# A nanobody against an Inquilinus head decoration protein

A lone tyrosine supplied the only aromatic side chain at this site on the head decoration protein from Inquilinus. It stood in a strand, at a surface otherwise made largely of leucines, threonines and small residues.

The target sequence: MAHAQYSITPITGVDVLQAPSTVLGDFRGVKPATKVTGSNGVSYILALASANIAADTAIIVTAGTGSAAAGAGNYKTKVGEAVTTGQYFWAIGAAT

The starting nanobody (VHH), 113 residues long: EVQLVESGGGVVQPGGSLRLSCVASRIISDDDYLAWYRQTPGNQRDWLATILEEDFIIYADSVKGRFTVSRDNAKNTVYLQMNSLRPEDTALYYCRDESRGYWGQGTLVTVSS

The predicted pose of the binder on its target:
Amino acid sequence: MAHAQYSITPITGVDVLQAPSTVLGDFRGVKPATKVTGSNGVSYILALASANIAADTAIIVTAGTGSAAAGAGNYKTKVGEAVTTGQYFWAIGAAT
Amino acid sequence: EVQLVESGGGVVQPGGSLRLSCVASRIISDDDYLAWYRQTPGNQRDWLATILEEDFIIYADSVKGRFTVSRDNAKNTVYLQMNSLRPEDTALYYCRDESRGYWGQGTLVTVSS
């Protein structure tokens, strides 16, 4: 079986599948509040959790800083991926 | 590789204020994200705040309103201003390089009568 690590935007070197981490360097030069579009057309934003957030939960991401908490926003945590306060993570666009 | 040295910890009465400093061993640029954490015995280190470029700051929801972070790049220093201190703020306070995951050695804050 091939290595399970995936890259959604290989041209840019950004890996939107990167697991949540307290180390910003794990996100390879991407800063909070940065938006990317994956090859599948899905939008992502790098966020920093200001509180614990359950998996598959809508979030409000603060423009300019990338601070995120649960709420009726345009992004969500990924299915199966809860985050804890102080973690950076890729949030997925909550289309419709 | 950066070394971080916290200072300014001490004993303070409830309701008091204290300002901690974190001095870096080399020049801090706008791309260097620094954060404050604290730790009580037997617990994991708790994230408090991270300072971003252009002095944007993200705080944990639990400390908003009482703690403020600032930076003086000319002195390679990040500050944590703590106001309205409570006994539960007693902890070892750490500065961290968020880019590489490096910790300072910590400075002890004790809030007691």

All structures and binding outcomes described here came from computational prediction, and none was measured in a laboratory. Residues are numbered sequentially along each chain, without an antibody numbering scheme.

In the starting model, the binder's CDR3 met target T22, L24, G25 and Y88, while CDR1 lay against L24, K31 and P32. CDR2 reached K31, L48, T65 and S67. From the binder's framework, W47 rested on target L48, S50, T85 and G86, and D61 hydrogen-bonded to target S50. Each variant was made from, and compared with, the best design so far, called the baseline.

## E98N

The first mutation shortened and neutralized E98 in CDR3, which hydrogen-bonded to target Y88 and paired backbone to backbone with target L24. The variant's predicted affinity sank far below the baseline. No reliable bound arrangement emerged. Asparagine can form hydrogen bonds, so that ability alone was apparently insufficient, and its geometry may have suited the site poorly.

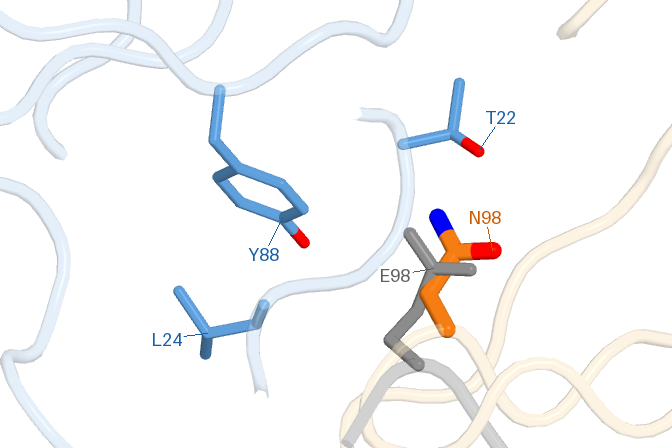
E98N is shown near target T22, L24 and Y88, with the old side chain gray, the new one orange and target residues blue. The close-ups each come from a single predicted structure, whose polar contacts are dashed; some don't hold up in repeat predictions, and the text doesn't count them.

## Y33M

Y33 in CDR1 lay against target L24, K31 and P32. When methionine replaced it, modelled binding went down sharply. The complex could not be placed with confidence. A flat ring can cover leucine and proline surfaces with little loss of freedom, which a flexible chain probably could not match.

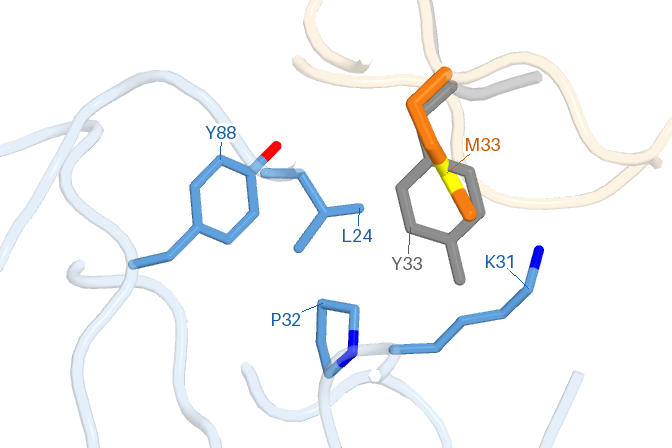
Y33M is shown with target L24, K31, P32 and Y88.

## I58S

I58 in CDR2 nestled against target L48, T65 and S67. Serine at this position greatly weakened predicted binding. The binder's placement became uncertain, plausibly because a small hydroxyl-bearing side chain offered little nonpolar cover for the target's leucine.

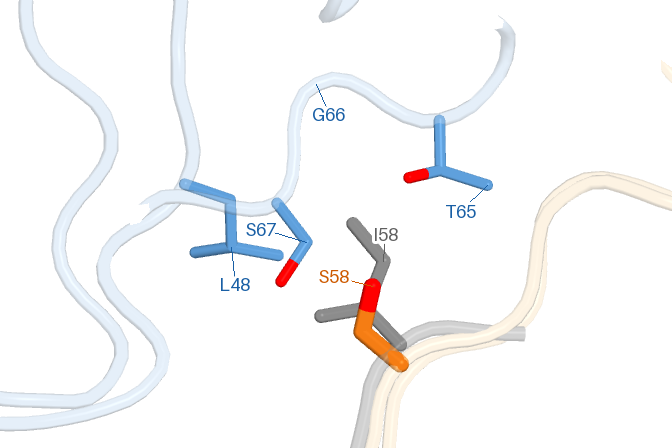
I58S is overlaid on the earlier design's pose, beside target L48, T65, G66 and S67.

## E98Y

This mutation put an aromatic ring in place of the glutamate that bonded to target L24 and Y88. With E98Y in place, computed binding was much weaker than for the baseline. No dependable pose was found. Tyrosine offered a hydroxyl, but its ring may have been too bulky to fit where the backbones approached.

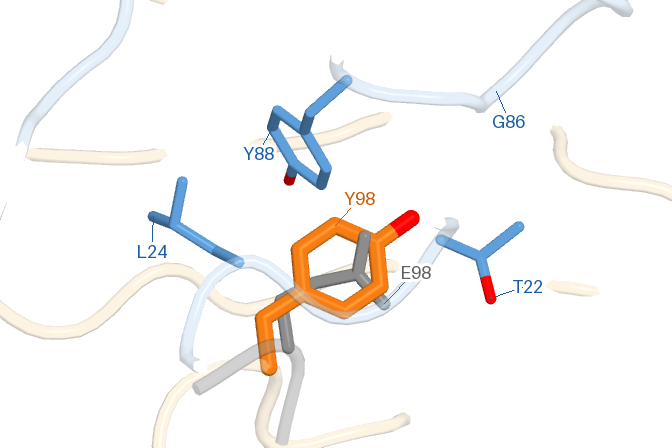
E98Y is overlaid on the earlier design's pose, beside target T22, L24, G86 and Y88.

## E98T

Threonine was next to replace the binder's link to target L24 and Y88. Predicted binding stayed about where it was, and the baseline kept E98. T98 preserved the backbone pairing with L24 and the hydrogen bond to Y88, suggesting that neither negative charge nor length was essential. Threonine's preference for an extended backbone may explain why it differed from asparagine.

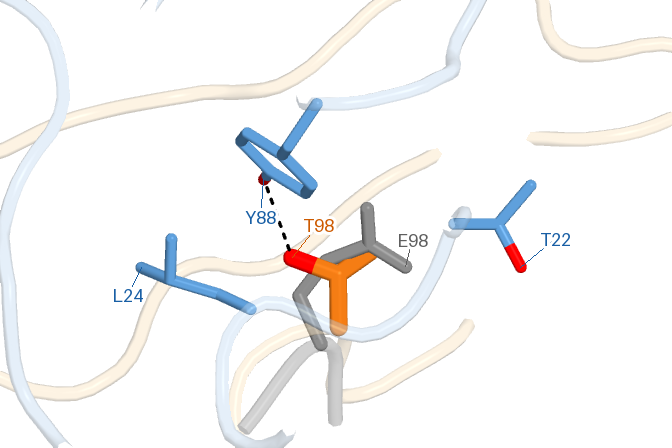
E98T is shown with target T22, L24 and Y88.

## I58Q

Glutamine replaced the isoleucine that touched target L48, T65 and S67. The variant's expected affinity fell well below the baseline, by a large margin. The model settled on no trustworthy complex. Since glutamine restored the bulk that serine lacked, polarity or the missing branch near the backbone seemed a likelier problem than size alone.

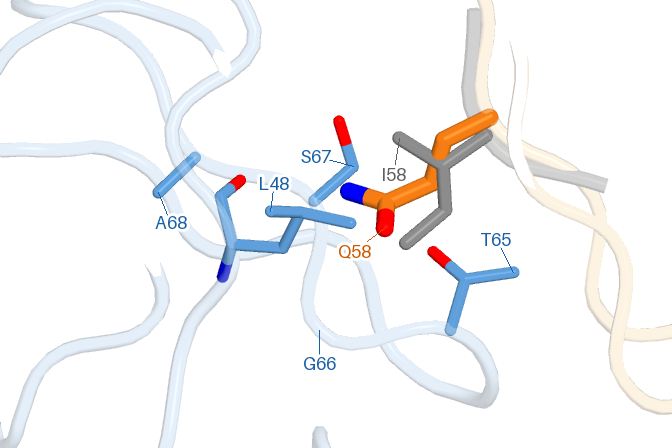
I58Q is overlaid on the earlier design's pose, beside target L48, T65, G66, S67 and A68.

## Y33Q

When glutamine took the place of the ring resting on target L24, K31 and P32, predicted binding went down. The bound orientation was left in doubt. An amide presumably made a poor substitute for an aromatic face against these largely nonpolar surfaces.

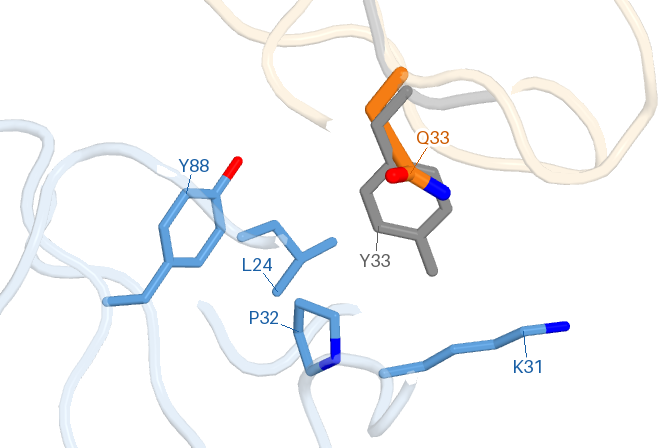
Y33Q is shown with target L24, K31, P32 and Y88.

## I58V

Valine trimmed one carbon from the side chain facing target L48, T65 and S67. The mutation strengthened modelled binding and was carried into the baseline. V58 stayed against L48 and S67, although contact with T65 dropped away in this model. It kept isoleucine's branched, nonpolar character and perhaps fitted more easily, but the contacts alone did not explain the gain.

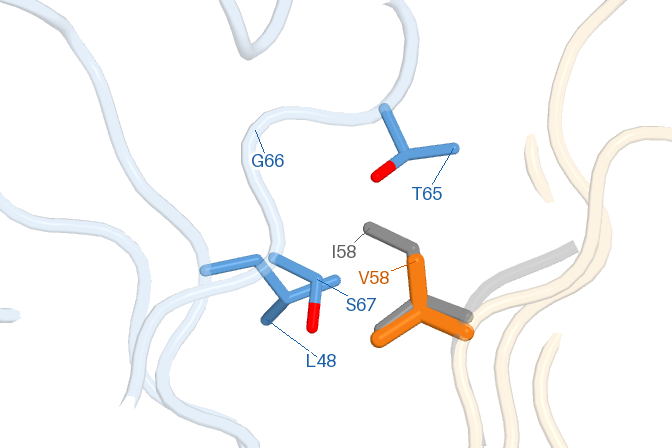
I58V is shown with target L48, T65, G66 and S67.

## R96M

R96 in CDR3 hydrogen-bonded to target T22, including its backbone. With methionine in its place, predicted binding was weaker than for the baseline. M96 only grazed target T22 and V23. Binder E98 gained packing against target Y88, but binder S99 lost its backbone bond to target G25. Removing arginine's hydrogen-bond donors had probably loosened the loop's hold.

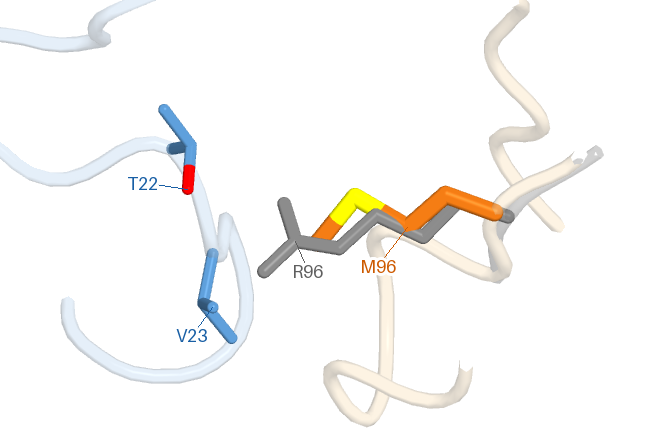
R96M is shown with target T22 and V23.

## Y33K

In the V58 baseline, Y33 rested on target L24 and P32. On its replacement by lysine, computed binding dropped steeply. No convincing pose remained. Besides removing the ring, the mutation brought a positive charge near target K31, which may have added repulsion.

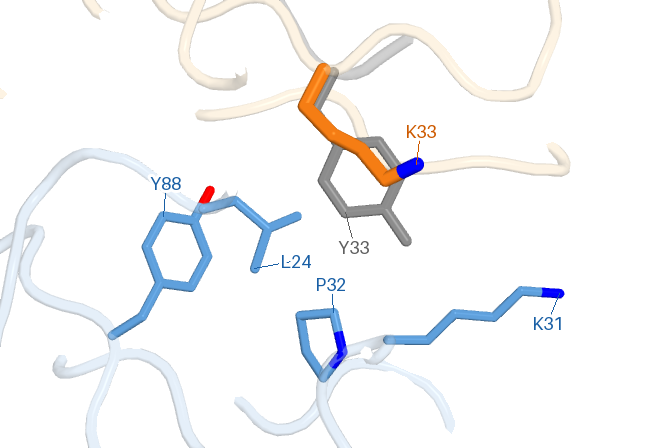
Y33K is shown with target L24, K31, P32 and Y88.

## Y33M with V58

Methionine again replaced the tyrosine lying on target L24 and P32, now in a binder carrying V58. The variant's predicted affinity slipped below the baseline. This time the complex was defined, with M33 touching target L24, K31 and P32. Reaching the same neighbours was evidently not enough, which suggested that the ring's shape and rigidity mattered.

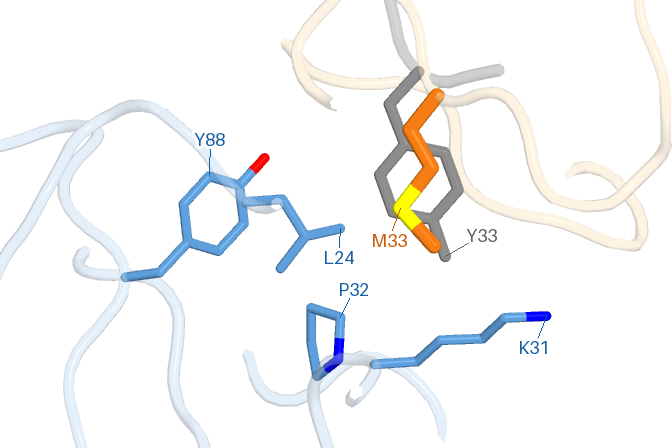
Y33M is shown with target L24, K31, P32 and Y88.

## T50S

T50 in CDR2 made only glancing contact with target L48 and Y88. When it became serine, expected binding went down. The new side chain brushed the same residues, so the contacts offered no clear explanation. Threonine's methyl group may have supported the binder's own strand or neighbouring side chains.

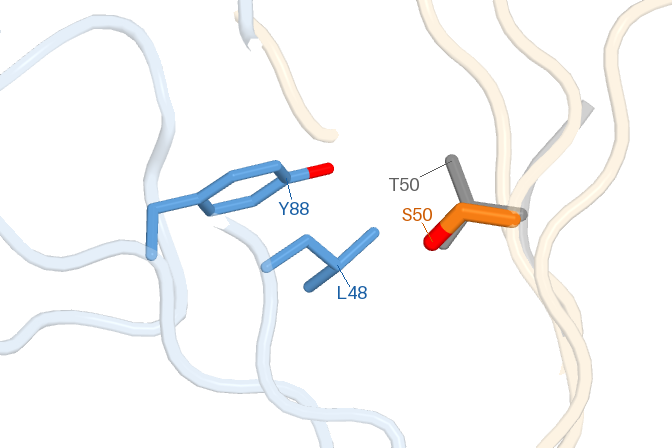
T50S is shown with target L48 and Y88.

## L52Q

L52 in CDR2 leaned on target T65. Glutamine here strengthened predicted binding and joined V58 in the baseline. Q52 had no persistent target contact. Elsewhere, binder F56 gained packing against target P32, while binder W47 lost contact with target S50 and binder E53 lost its packing and salt bridge with target K31. The benefit was probably indirect, perhaps a resettling of CDR2 with a polar residue free to face water.

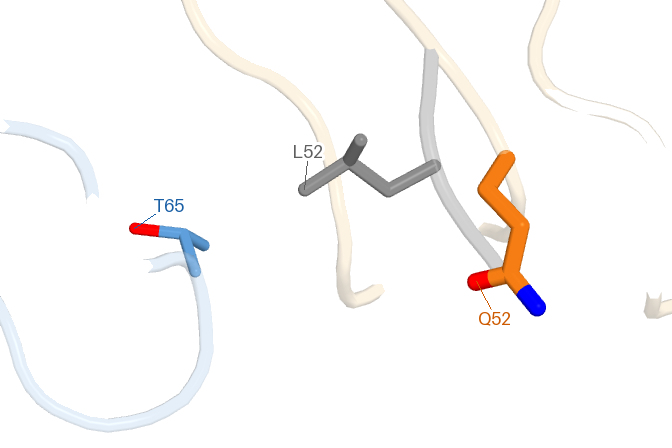
L52Q is shown with target T65.

## S99Y

S99 in CDR3 met the target through a backbone-to-backbone hydrogen bond with G25. With tyrosine in its place, modelled binding was stronger than for the baseline, and the mutation was retained. Y99 kept that bond and added packing against target L24 and G25. Because glycine has no side chain, it likely left room for a ring to lie close to the target's helix.

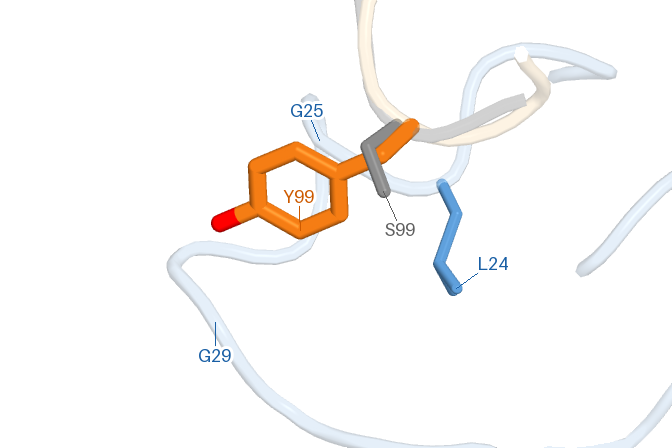
S99Y is shown with target L24, G25 and G29.

## E98F

Next door, phenylalanine replaced E98, still bonded to target L24 and Y88. Predicted binding fell heavily. The model gave no secure placement for the binder. Phenylalanine had no polar group to offer Y88, and the similar result with tyrosine suggested that this position lacked room for a ring.

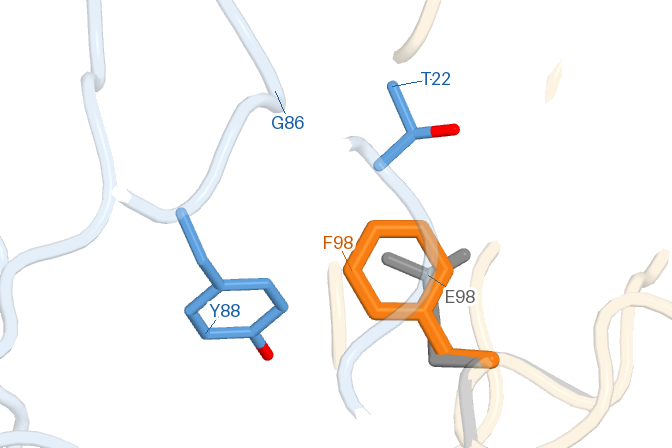
E98F is shown with target T22, G86 and Y88.

## Y33V

Valine replaced the tyrosine spanning target L24 and P32. The variant's computed affinity sank far below the baseline. V33 touched L24 but no longer reached P32. New contacts of binder W47 with target S50 and binder F56 with target G64 did not compensate. Valine was presumably too short to provide the ring's broad cover.

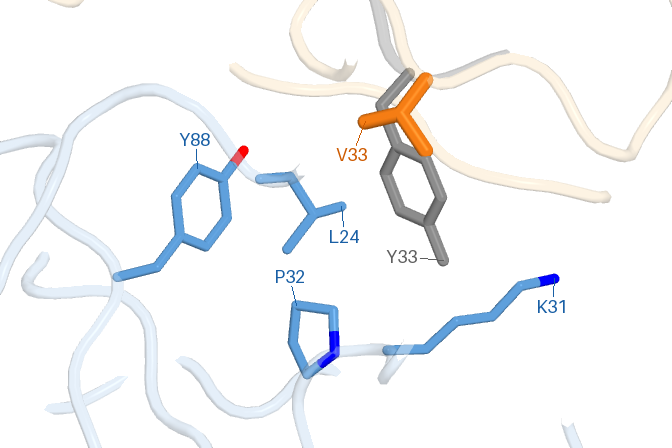
Y33V is shown with target L24, K31, P32 and Y88.

## Y59L

Y59 in CDR2 only skimmed target S50. When leucine was substituted, predicted binding stayed about level, and the baseline kept tyrosine. L59 was equally marginal, while binder W47 regained contact with target S50. This ring apparently contributed little to recognition.

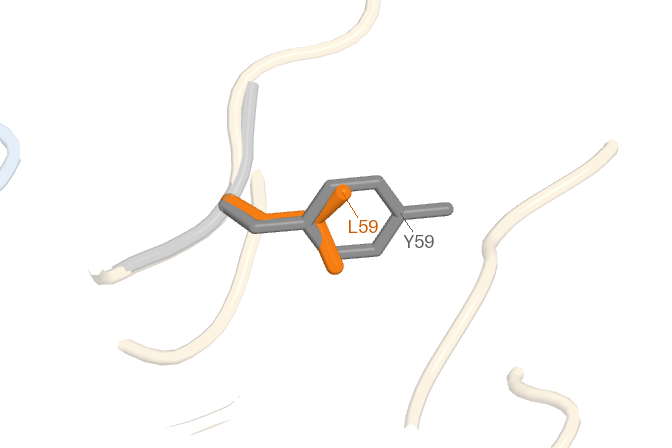
Y59L is shown with no target residue close enough to be drawn.

## V58N

In the current baseline, V58 touched target L48, T65 and S67. Asparagine here greatly weakened expected binding. N58 stayed against L48 and hydrogen-bonded to T65, including its backbone, but lost S67, and binder R96 lost packing against target T22. The new bonds probably failed to repay the cost of stripping water from an amide, in keeping with the serine and glutamine variants.

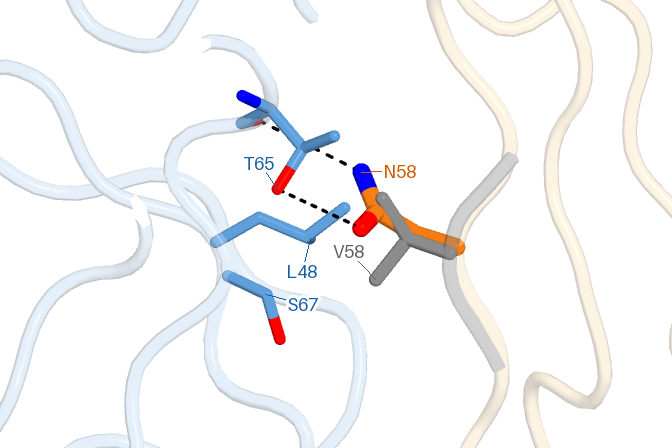
V58N is shown with target L48, T65 and S67.

## The resulting design

The best design carried L52Q/I58V/S99Y. Its predicted binding was far stronger than that of the starting nanobody, and its interface was modelled with confidence.

The final sequence: EVQLVESGGGVVQPGGSLRLSCVASRIISDDDYLAWYRQTPGNQRDWLATIQEEDFIVYADSVKGRFTVSRDNAKNTVYLQMNSLRPEDTALYYCRDEYRGYWGQGTLVTVSS

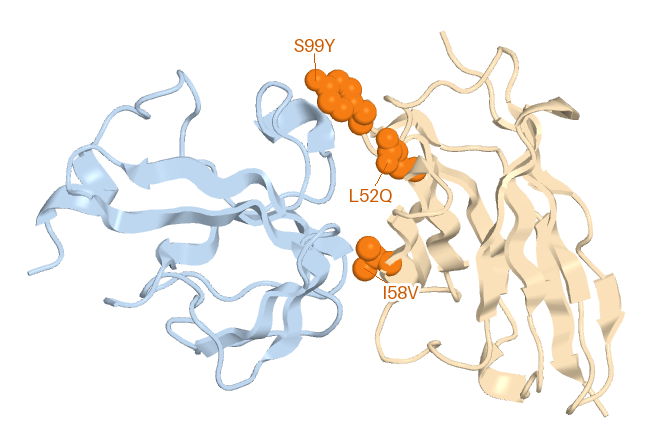
The whole final complex is shown with the target pale blue, the binder pale orange and the side chains that differ from the start as orange spheres.

## What the target wanted from a binder

The predictions favored aromatic cover around target L24, with binder Y33 reaching toward P32 and binder Y99 lying over G25. Methionine, glutamine, lysine and valine were all poorer choices at 33. Against target L48, they favored a branched nonpolar residue at binder position 58, valine ahead of isoleucine, and disfavored every polar replacement tried.

In CDR3, the models favored arginine over methionine at 96 for bonding to target T22. Position 98 accepted glutamate or threonine, which preserved the bonds to target L24 and Y88, whereas asparagine and aromatic rings were best avoided. In CDR2, threonine was preferred to serine at 50 and glutamine to leucine at 52, while 59 accepted tyrosine or leucine.

The remaining contacts were never probed by mutation. Binder W47 lay on target L48, T85 and G86, binder F56 on target P32 and T65, and binder D61 against target S50 and A51, while binder D31 formed a salt bridge with target K31. Overall, the predictions favored preserving the backbone pairing at target L24 and G25 and surrounding it with well-fitted nonpolar surface.